# Mutational analysis of a minibinder for a sugar phosphate isomerase/epimerase

The target was a sugar phosphate isomerase/epimerase from Chloroflexota, possibly a single domain of that protein.

Target sequence: MMAELDTYWVQHGGGDPAFWIRRMTNRMPVVHLKDMTIQDHNIQVMAEVGEGNLNWPAILDACREANVEWYAVEQDICQRDPFESLAISYRNLKAMGLQ

Starting binder sequence: QRLVYRLRYTPMLVKGFGESEAEAIAQARRDVARAKRIIAKANRGERLSRAEREMLSIYAEPYIAQ

The predicted pose of the binder on its target:
């Protein structure tokens, strides 16, 4: 069975995205990469990937180990032009070694 | 009230990161533009091909229009 995992929703629900990604080795052709941070009054907000609080080193290691084929880089709410936000996420992911 | 589709956020679908940032963003812009055309087609009630339905599922979400 093939699955798609969303890093934001796993983290939001109290789970560990990296743990679940590894359990889906060879079964998850697409992973949805979303980030979040905490702002005023403990409000969770969307952030460009790499700019928020998710553990990207662990997540990306898990993606490589699970043979993830496609990445869906997403951001639901942007503080700037959505394509500029995607560019920031792309740069951060590449700088963290995603190939 | 009717059920229609709207663009999910502005997603970028990437296989590997060997291409340049500029190429990745340009492709994301093209994909979003194509997705918008497919969404309009679906909202007009036109039949979609398998490829169009797959793109709709990636890029669009249903909502109730007022």
């Amino acid at each position: 069975m093939m699955a798609e995992l969303d890093t934001y929703w796993v983290q939001h629900g109290g789970g560990d995205p990296a743990f679940w990604i590894r359990r889906m080795t060879n079964r998850m052709p697409v992973v949805h990469l979303k980030d979040m941070t905490i702002q005023d009054h403990n409000i969770q907000v969307m952030a460009e990937v790499g700019e928020g609080n998710l553990n990207w080193p662990a997540i990306l290691d898990a993606c490589r180990e699970a043979n993830v084929e496609w990445y869906a880089v997403e951001q639901d709410i942007c503080q700037r032009d959505p394509f500029e936000s995607l560019a920031i996420s792309y740069r951060n992911l590449k700088a963290m070694g995603l190939q | 009230q009717r059920l229609v589709y709207r663009l999910r956020y502005t997603p970028m679908l990437v296989k590997g990161f060997g291409e340049s940032e500029a190429e990745a963003i340009a492709q994301a812009r093209r994909d979003v533009a194509r997705a918008k055309r497919i969404i309009a087609k679906a909202n007009r009630g036109e039949r979609l091909s398998r490829a169009e339905r797959e793109m709709l599922s990636i890029y669009a979400e249903p909502y109730i229009a007022q």

All structures and binding changes described here were computed from modelled interfaces rather than measured.

## 1. Y9->A/V14->E/A28->E

Benchmarked against the running best, initially the starting design, Y9->A/V14->E/A28->E ranked far lower for predicted binding. Binder Y9 had rested against target D76, V14 had formed a backbone hydrogen bond with target Y71, and A28 had grazed target F83. The mutant could not be placed reliably. Losing a ring or introducing acids near aromatic residues may have been costly, but the effects were not separable.

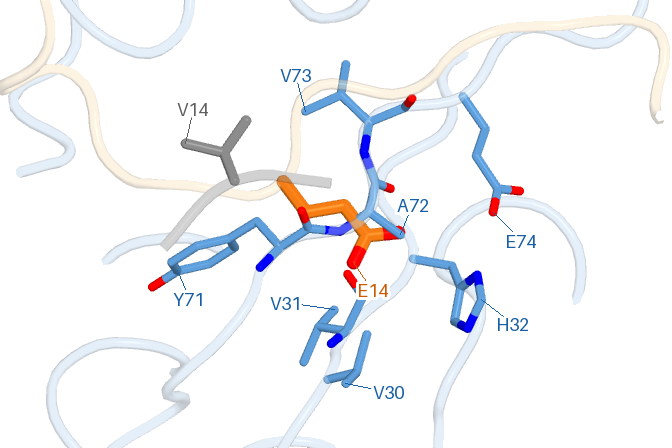
V14->E near target Y71, A72 and V73, with the mutant overlaid on the earlier pose; close-ups show old side chains in gray, new ones in orange and target residues in blue. Only one of the repeated predictions is pictured each time, with dashes for its possible hydrogen bonds; only those that persist from model to model count as bonds in the text.

## 2. A28->F

Versus the running best, the A28->F mutant was predicted to be a much weaker binder. A28, in the binder's first helix, had made only glancing contact with target F83. No dependable complex emerged, so crowding was an inference: the space beside F83 may have suited a methyl group but not a second ring.

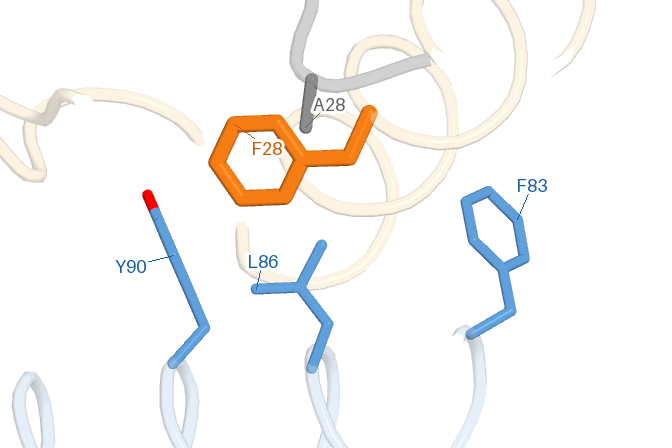
A28->F with target F83, L86 and Y90.

## 3. G16->S/E21->D/R29->F

Our calculations indicated that G16->S/E21->D/R29->F disfavored complex formation. Binder loop residue G16 had brushed target E69 and Q99. On the first helix, E21 had formed a salt bridge with target R91 while touching A87 and Y90, and R29 had lain against target F83. The mutant's placement was uncertain. The shorter aspartate may have reached R91 poorly, although the other mutations could also have contributed.

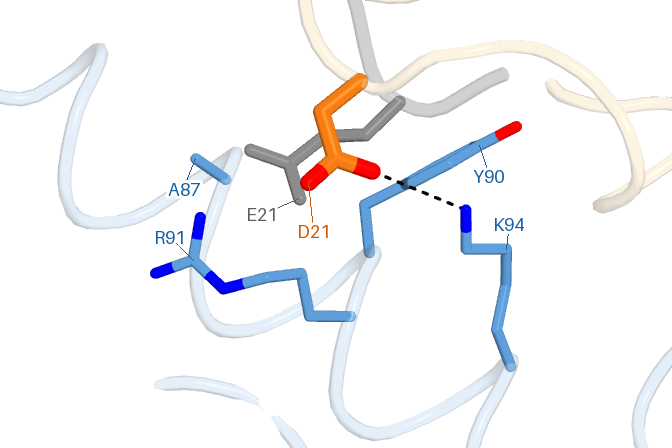
E21->D with target A87, Y90, R91 and K94.

## 4. A24->G

With A24->G, the binder was expected to bind the target less avidly. The methyl group of A24, in the first helix, had sat against target Y90. The mutant had no well-defined binding mode, but glycine plausibly both removed this nonpolar contact and loosened the helix.

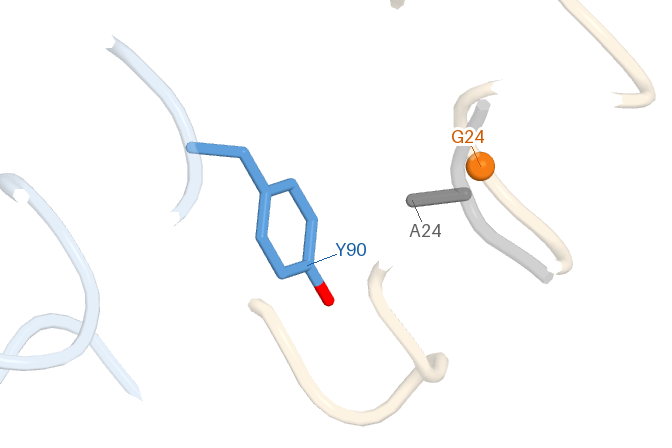
A24->G beside target Y90.

## 5. R8->H/K15->F/R29->V

Benchmarked against the running best, R8->H/K15->F/R29->V ranked much lower for computed binding. Binder R8 had lightly touched target H32 and E74, K15 had contacted target W70 and formed a salt bridge with E69, and R29 had met target F83. The new arrangement was unresolved. Phenylalanine could not preserve the salt bridge, which offered one possible explanation.

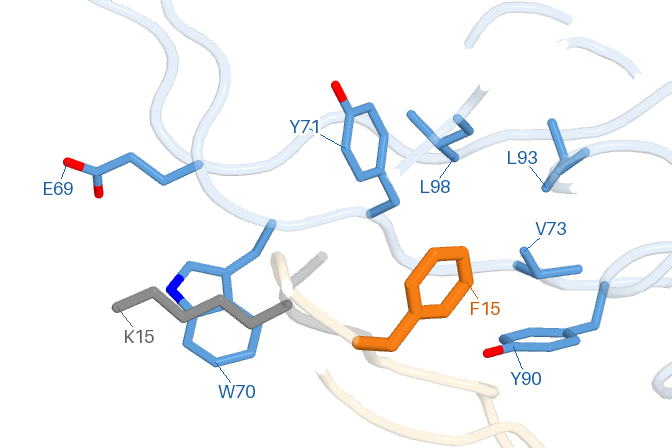
K15->F with target E69, W70, Y71 and Y90.

## 6. R8->K/E21->Q/A28->L

Versus the running best, R8->K/E21->Q/A28->L was predicted to be by far the weaker binder, and it could not be positioned with confidence. Lysine conserved the charge at a marginal contact. Glutamine, however, removed the charge that paired with target R91, and leucine added bulk beside target F83. The latter was consistent with the crowding inferred for A28->F.

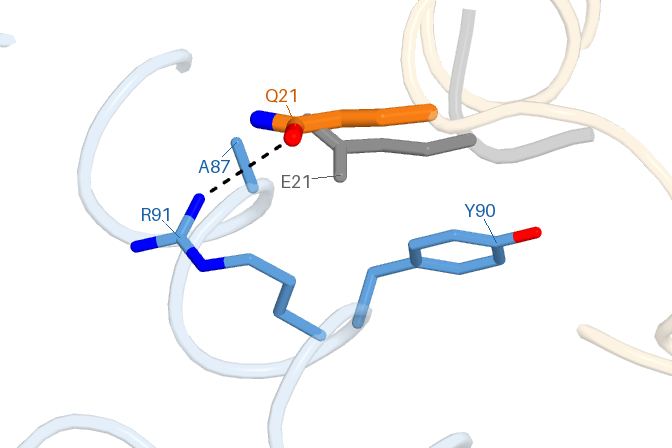
E21->Q with target A87, Y90 and R91.

## 7. M12->L/I25->M

Our calculations indicated that M12->L/I25->M was roughly neutral toward complex formation. In the binder's second strand, L12 retained methionine's backbone hydrogen bond to target V73 and its contacts with V73, L86 and Y90. Helical M25 still touched target L86 and A87 and also reached Y90, while binder A28 settled against target F83. This hydrophobic patch apparently tolerated similar nonpolar side chains. The mutations were not retained.

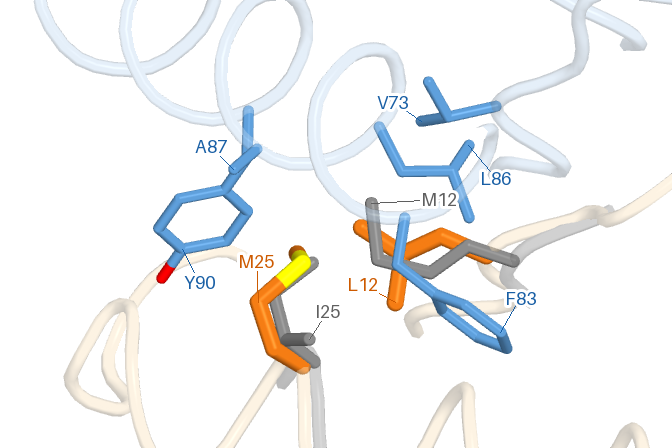
M12->L/I25->M with target V73, F83, L86, A87 and Y90.

## 8. K15->A

With K15->A, the modelled binder bound the target less avidly. Alanine could reproduce neither the loop lysine's salt bridge with target E69 nor, probably, its contact with W70. No trustworthy geometry was obtained, but this single mutation suggested that lysine helped secure the starting arrangement.

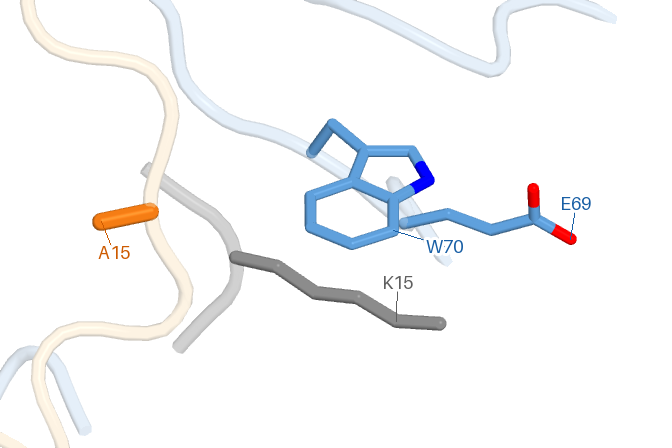
K15->A with target E69 and W70.

## 9. E21->Q/R29->W

Benchmarked against the running best, E21->Q/R29->W ranked far lower for predicted binding. The mutant again lacked the acid facing target R91, and it replaced a flexible side chain beside target F83 with a rigid indole. Its docking was ambiguous, and either mutation could have been responsible.

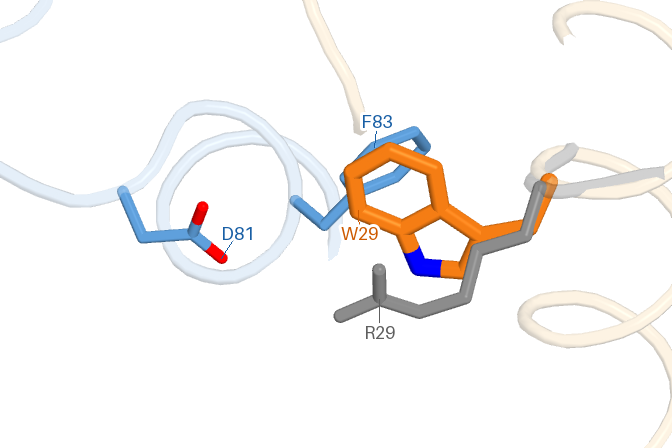
R29->W near target D81 and F83, with the mutant overlaid on the earlier pose.

## 10. G18->T

Versus the running best, the G18->T mutant was predicted to be the stronger binder. Binder loop residue G18 had only skimmed target K94, whereas T18 formed a hydrogen bond to it through the backbone. Threonine may have restricted the loop to a suitable conformation. Contacts of binder T10 with target P82 and binder F17 with target Q99 were lost. This mutant became the running best.

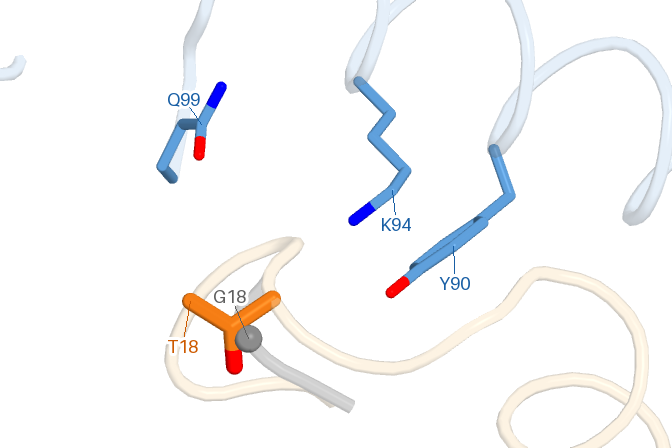
G18->T with target Y90, K94 and Q99.

## 11. P11->L/F17->W

Our calculations indicated that P11->L/F17->W favored complex formation. Binder P11 had lain against target E74. L11 instead contacted target L86 and Y90 and took over the backbone hydrogen bond to V73 from binder M12. The strand had thus shifted register: binder Y9 now paired with target Q75, and binder R8 replaced it against target D76. Leucine, unlike proline, has a backbone NH, which may have enabled this pairing.

In the binder loop, W17 kept phenylalanine's contacts with target Y71, Y90 and L98 and gained Q99, but lost V73, L93 and K94. Neither mutation was tested alone, and both were carried forward.

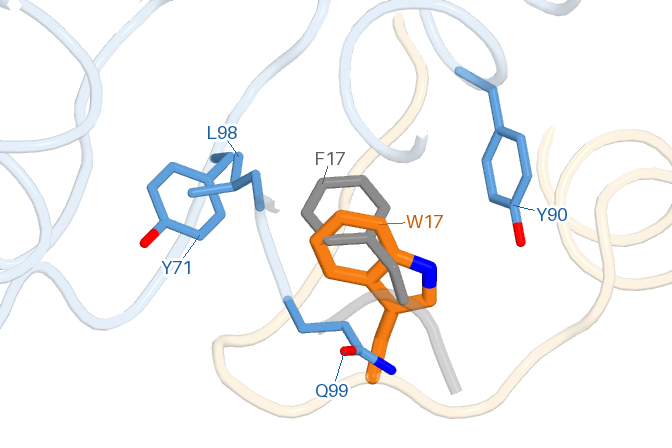
F17->W with target Y71, Y90, L98 and Q99, with the old binder overlaid on the new pose.

## 12. T10->S/L13->F/A28->R

With T10->S/L13->F/A28->R, the binder was expected to bind far less avidly. In the shifted strand, binder T10 had touched target A72 and E74, and L13 had paired with target Y71 while contacting Y90. Binder A28 had abutted target F83. No reliable complex was predicted. Enlarging position 28 was again a plausible cause, though the strand mutations may also have disturbed the fit.

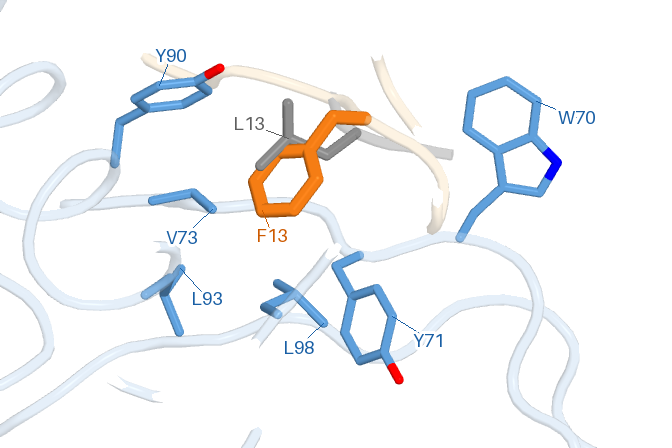
L13->F with target W70, Y71, V73 and Y90.

## 13. Y9->F/K15->A

Benchmarked against the running best, Y9->F/K15->A ranked about equally for predicted binding. Binder F9 kept the backbone hydrogen bond to target Q75 and the contacts with P82 and F83, suggesting that the hydroxyl was dispensable. A15 preserved lysine's contact and backbone bond with target E69. K15 no longer formed a salt bridge in this register, which may explain why alanine was now tolerated. Neither mutation was kept.

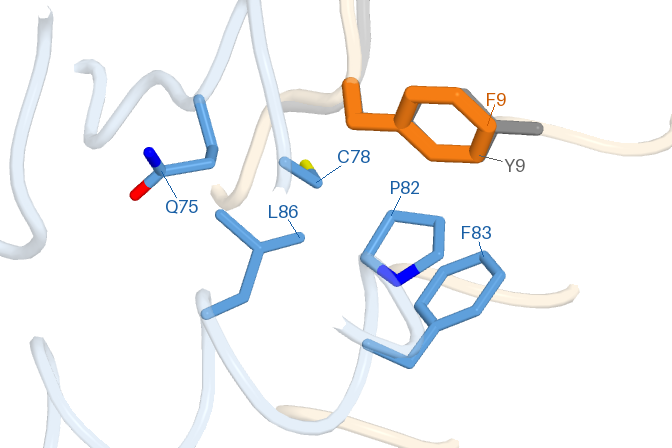
Y9->F with target Q75, C78, P82, F83 and L86.

## 14. I58->Y

Versus the running best, the I58->Y mutant was predicted to be about as good a binder. I58, in the binder's second helix, had been at the fringe of target E74. Tyrosine reached target E4, V30 and H32 and hydrogen-bonded to E4, while a salt bridge between binder R29 and target D81 disappeared. These changes may have offset each other, and the running best was unchanged.

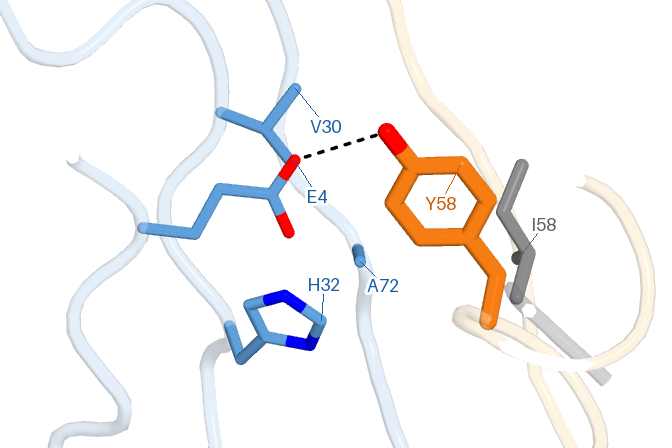
I58->Y with target E4, V30, H32 and A72.

## 15. L11->I/E21->P

Our calculations indicated that L11->I/E21->P disfavored complex formation. Binder I11 preserved leucine's pairing with target V73 and its contacts with L86 and Y90. P21 still touched target Y90 but lost glutamate's backbone hydrogen bond to it, the A87 contact and the R91 salt bridge. Binder R29 also lost its bridge to target D81. New contacts of binder Y9 and L13 with target L86 and V73 did not compensate. Proline was the likelier, though unproven, cause.

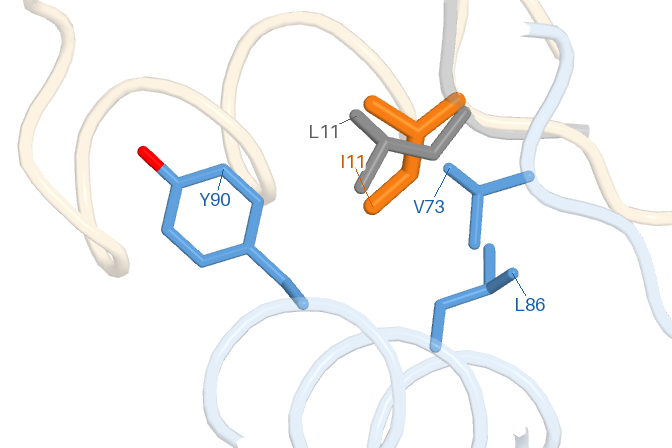
L11->I with target V73, L86 and Y90.

## 16. L13->W/E21->Y/A24->M

With L13->W/E21->Y/A24->M, the binder was predicted to bind much less avidly. Binder W13 kept its pairing with target Y71 and extended beyond Y90 to L93, K94, L98 and Q99. Binder W17 meanwhile lost target Y90, L98 and Q99, suggesting that the tryptophans competed for one site. Y21 touched target Y90 and R91 without glutamate's hydrogen bond or salt bridge, and M24 merely maintained the Y90 contact.

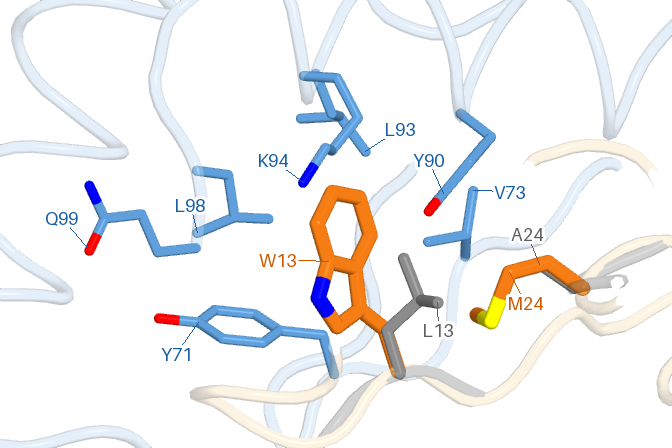
L13->W and A24->M with target Y90, L93, K94, L98 and Q99.

## 17. Y9->W/V14->P/E19->Q

Benchmarked against the running best, Y9->W/V14->P/E19->Q ranked higher for predicted binding. Binder W9 retained the backbone bond to target Q75 and the contacts with P82 and F83, and added packing against Q75 and C78. P14 stayed against target W70, and Q19 kept the backbone hydrogen bond to target Y90. Binder G16 lost its backbone bond to target Q99, and binder R29 its bridge to target D81.

The larger ring may have covered its site better. Proline was probably tolerated because position 14 no longer paired with target Y71. Individual contributions were unresolved, and all three mutations were carried forward.

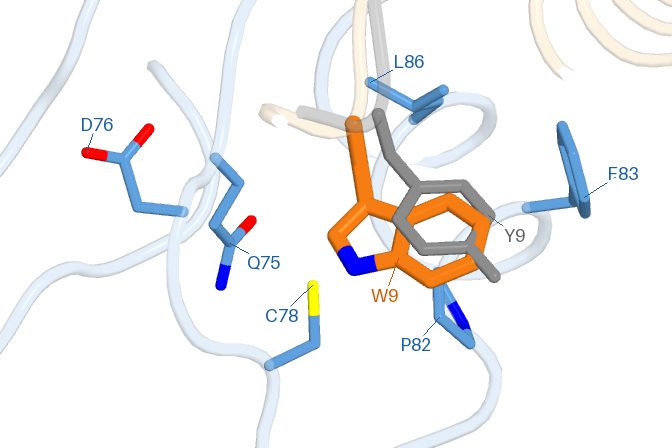
Y9->W with target Q75, D76, C78, P82, F83 and L86.

## Interface preferences

The best design overall carried Y9->W/P11->L/V14->P/F17->W/G18->T/E19->Q. It had a confidently modelled interface and ranked far above the starting design for predicted binding.

Final binder sequence: QRLVYRLRWTLMLPKGWTQSEAEAIAQARRDVARAKRIIAKANRGERLSRAEREMLSIYAEPYIAQ

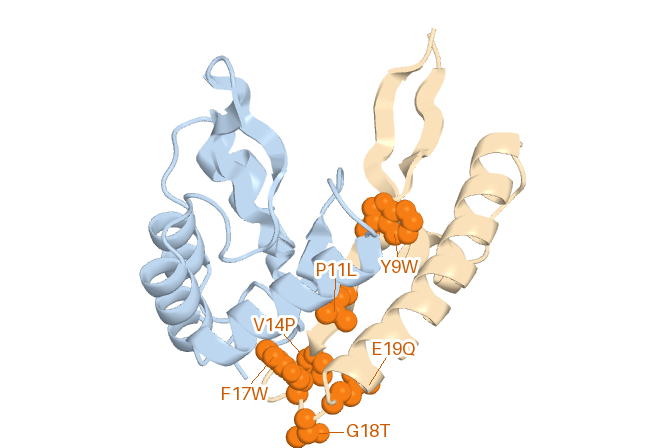
The final complex, with the target in pale blue, the binder in pale orange and side chains that differ from the start as orange spheres.

The predictions favored a binder strand whose backbone at positions 9, 11, 13 and 15 paired with target Q75, V73, Y71 and E69, respectively. The preferred side chains were a large aromatic at 9 against target C78, P82 and F83, and leucines at 11 and 13 against target Y90. In the following loop, they were tryptophan at 17, beside target Y90, L98 and Q99, and threonine rather than glycine at 18. Lysine at 15 appeared important only in the original register.

On the binder's first helix, the models favored glutamate at 21 opposite target R91, alanine at 24 against target Y90, a medium-sized hydrophobic residue at 25 near target L86 and A87, and alanine at 28. Binder R29 and V32 completed the cover over target F83.

The calculations argued against glycine at 24 and bulk at 28. Replacing E21, replacing R29 or placing an aromatic at 13 also accompanied weaker predicted binding every time, although these changes were tested only in combinations.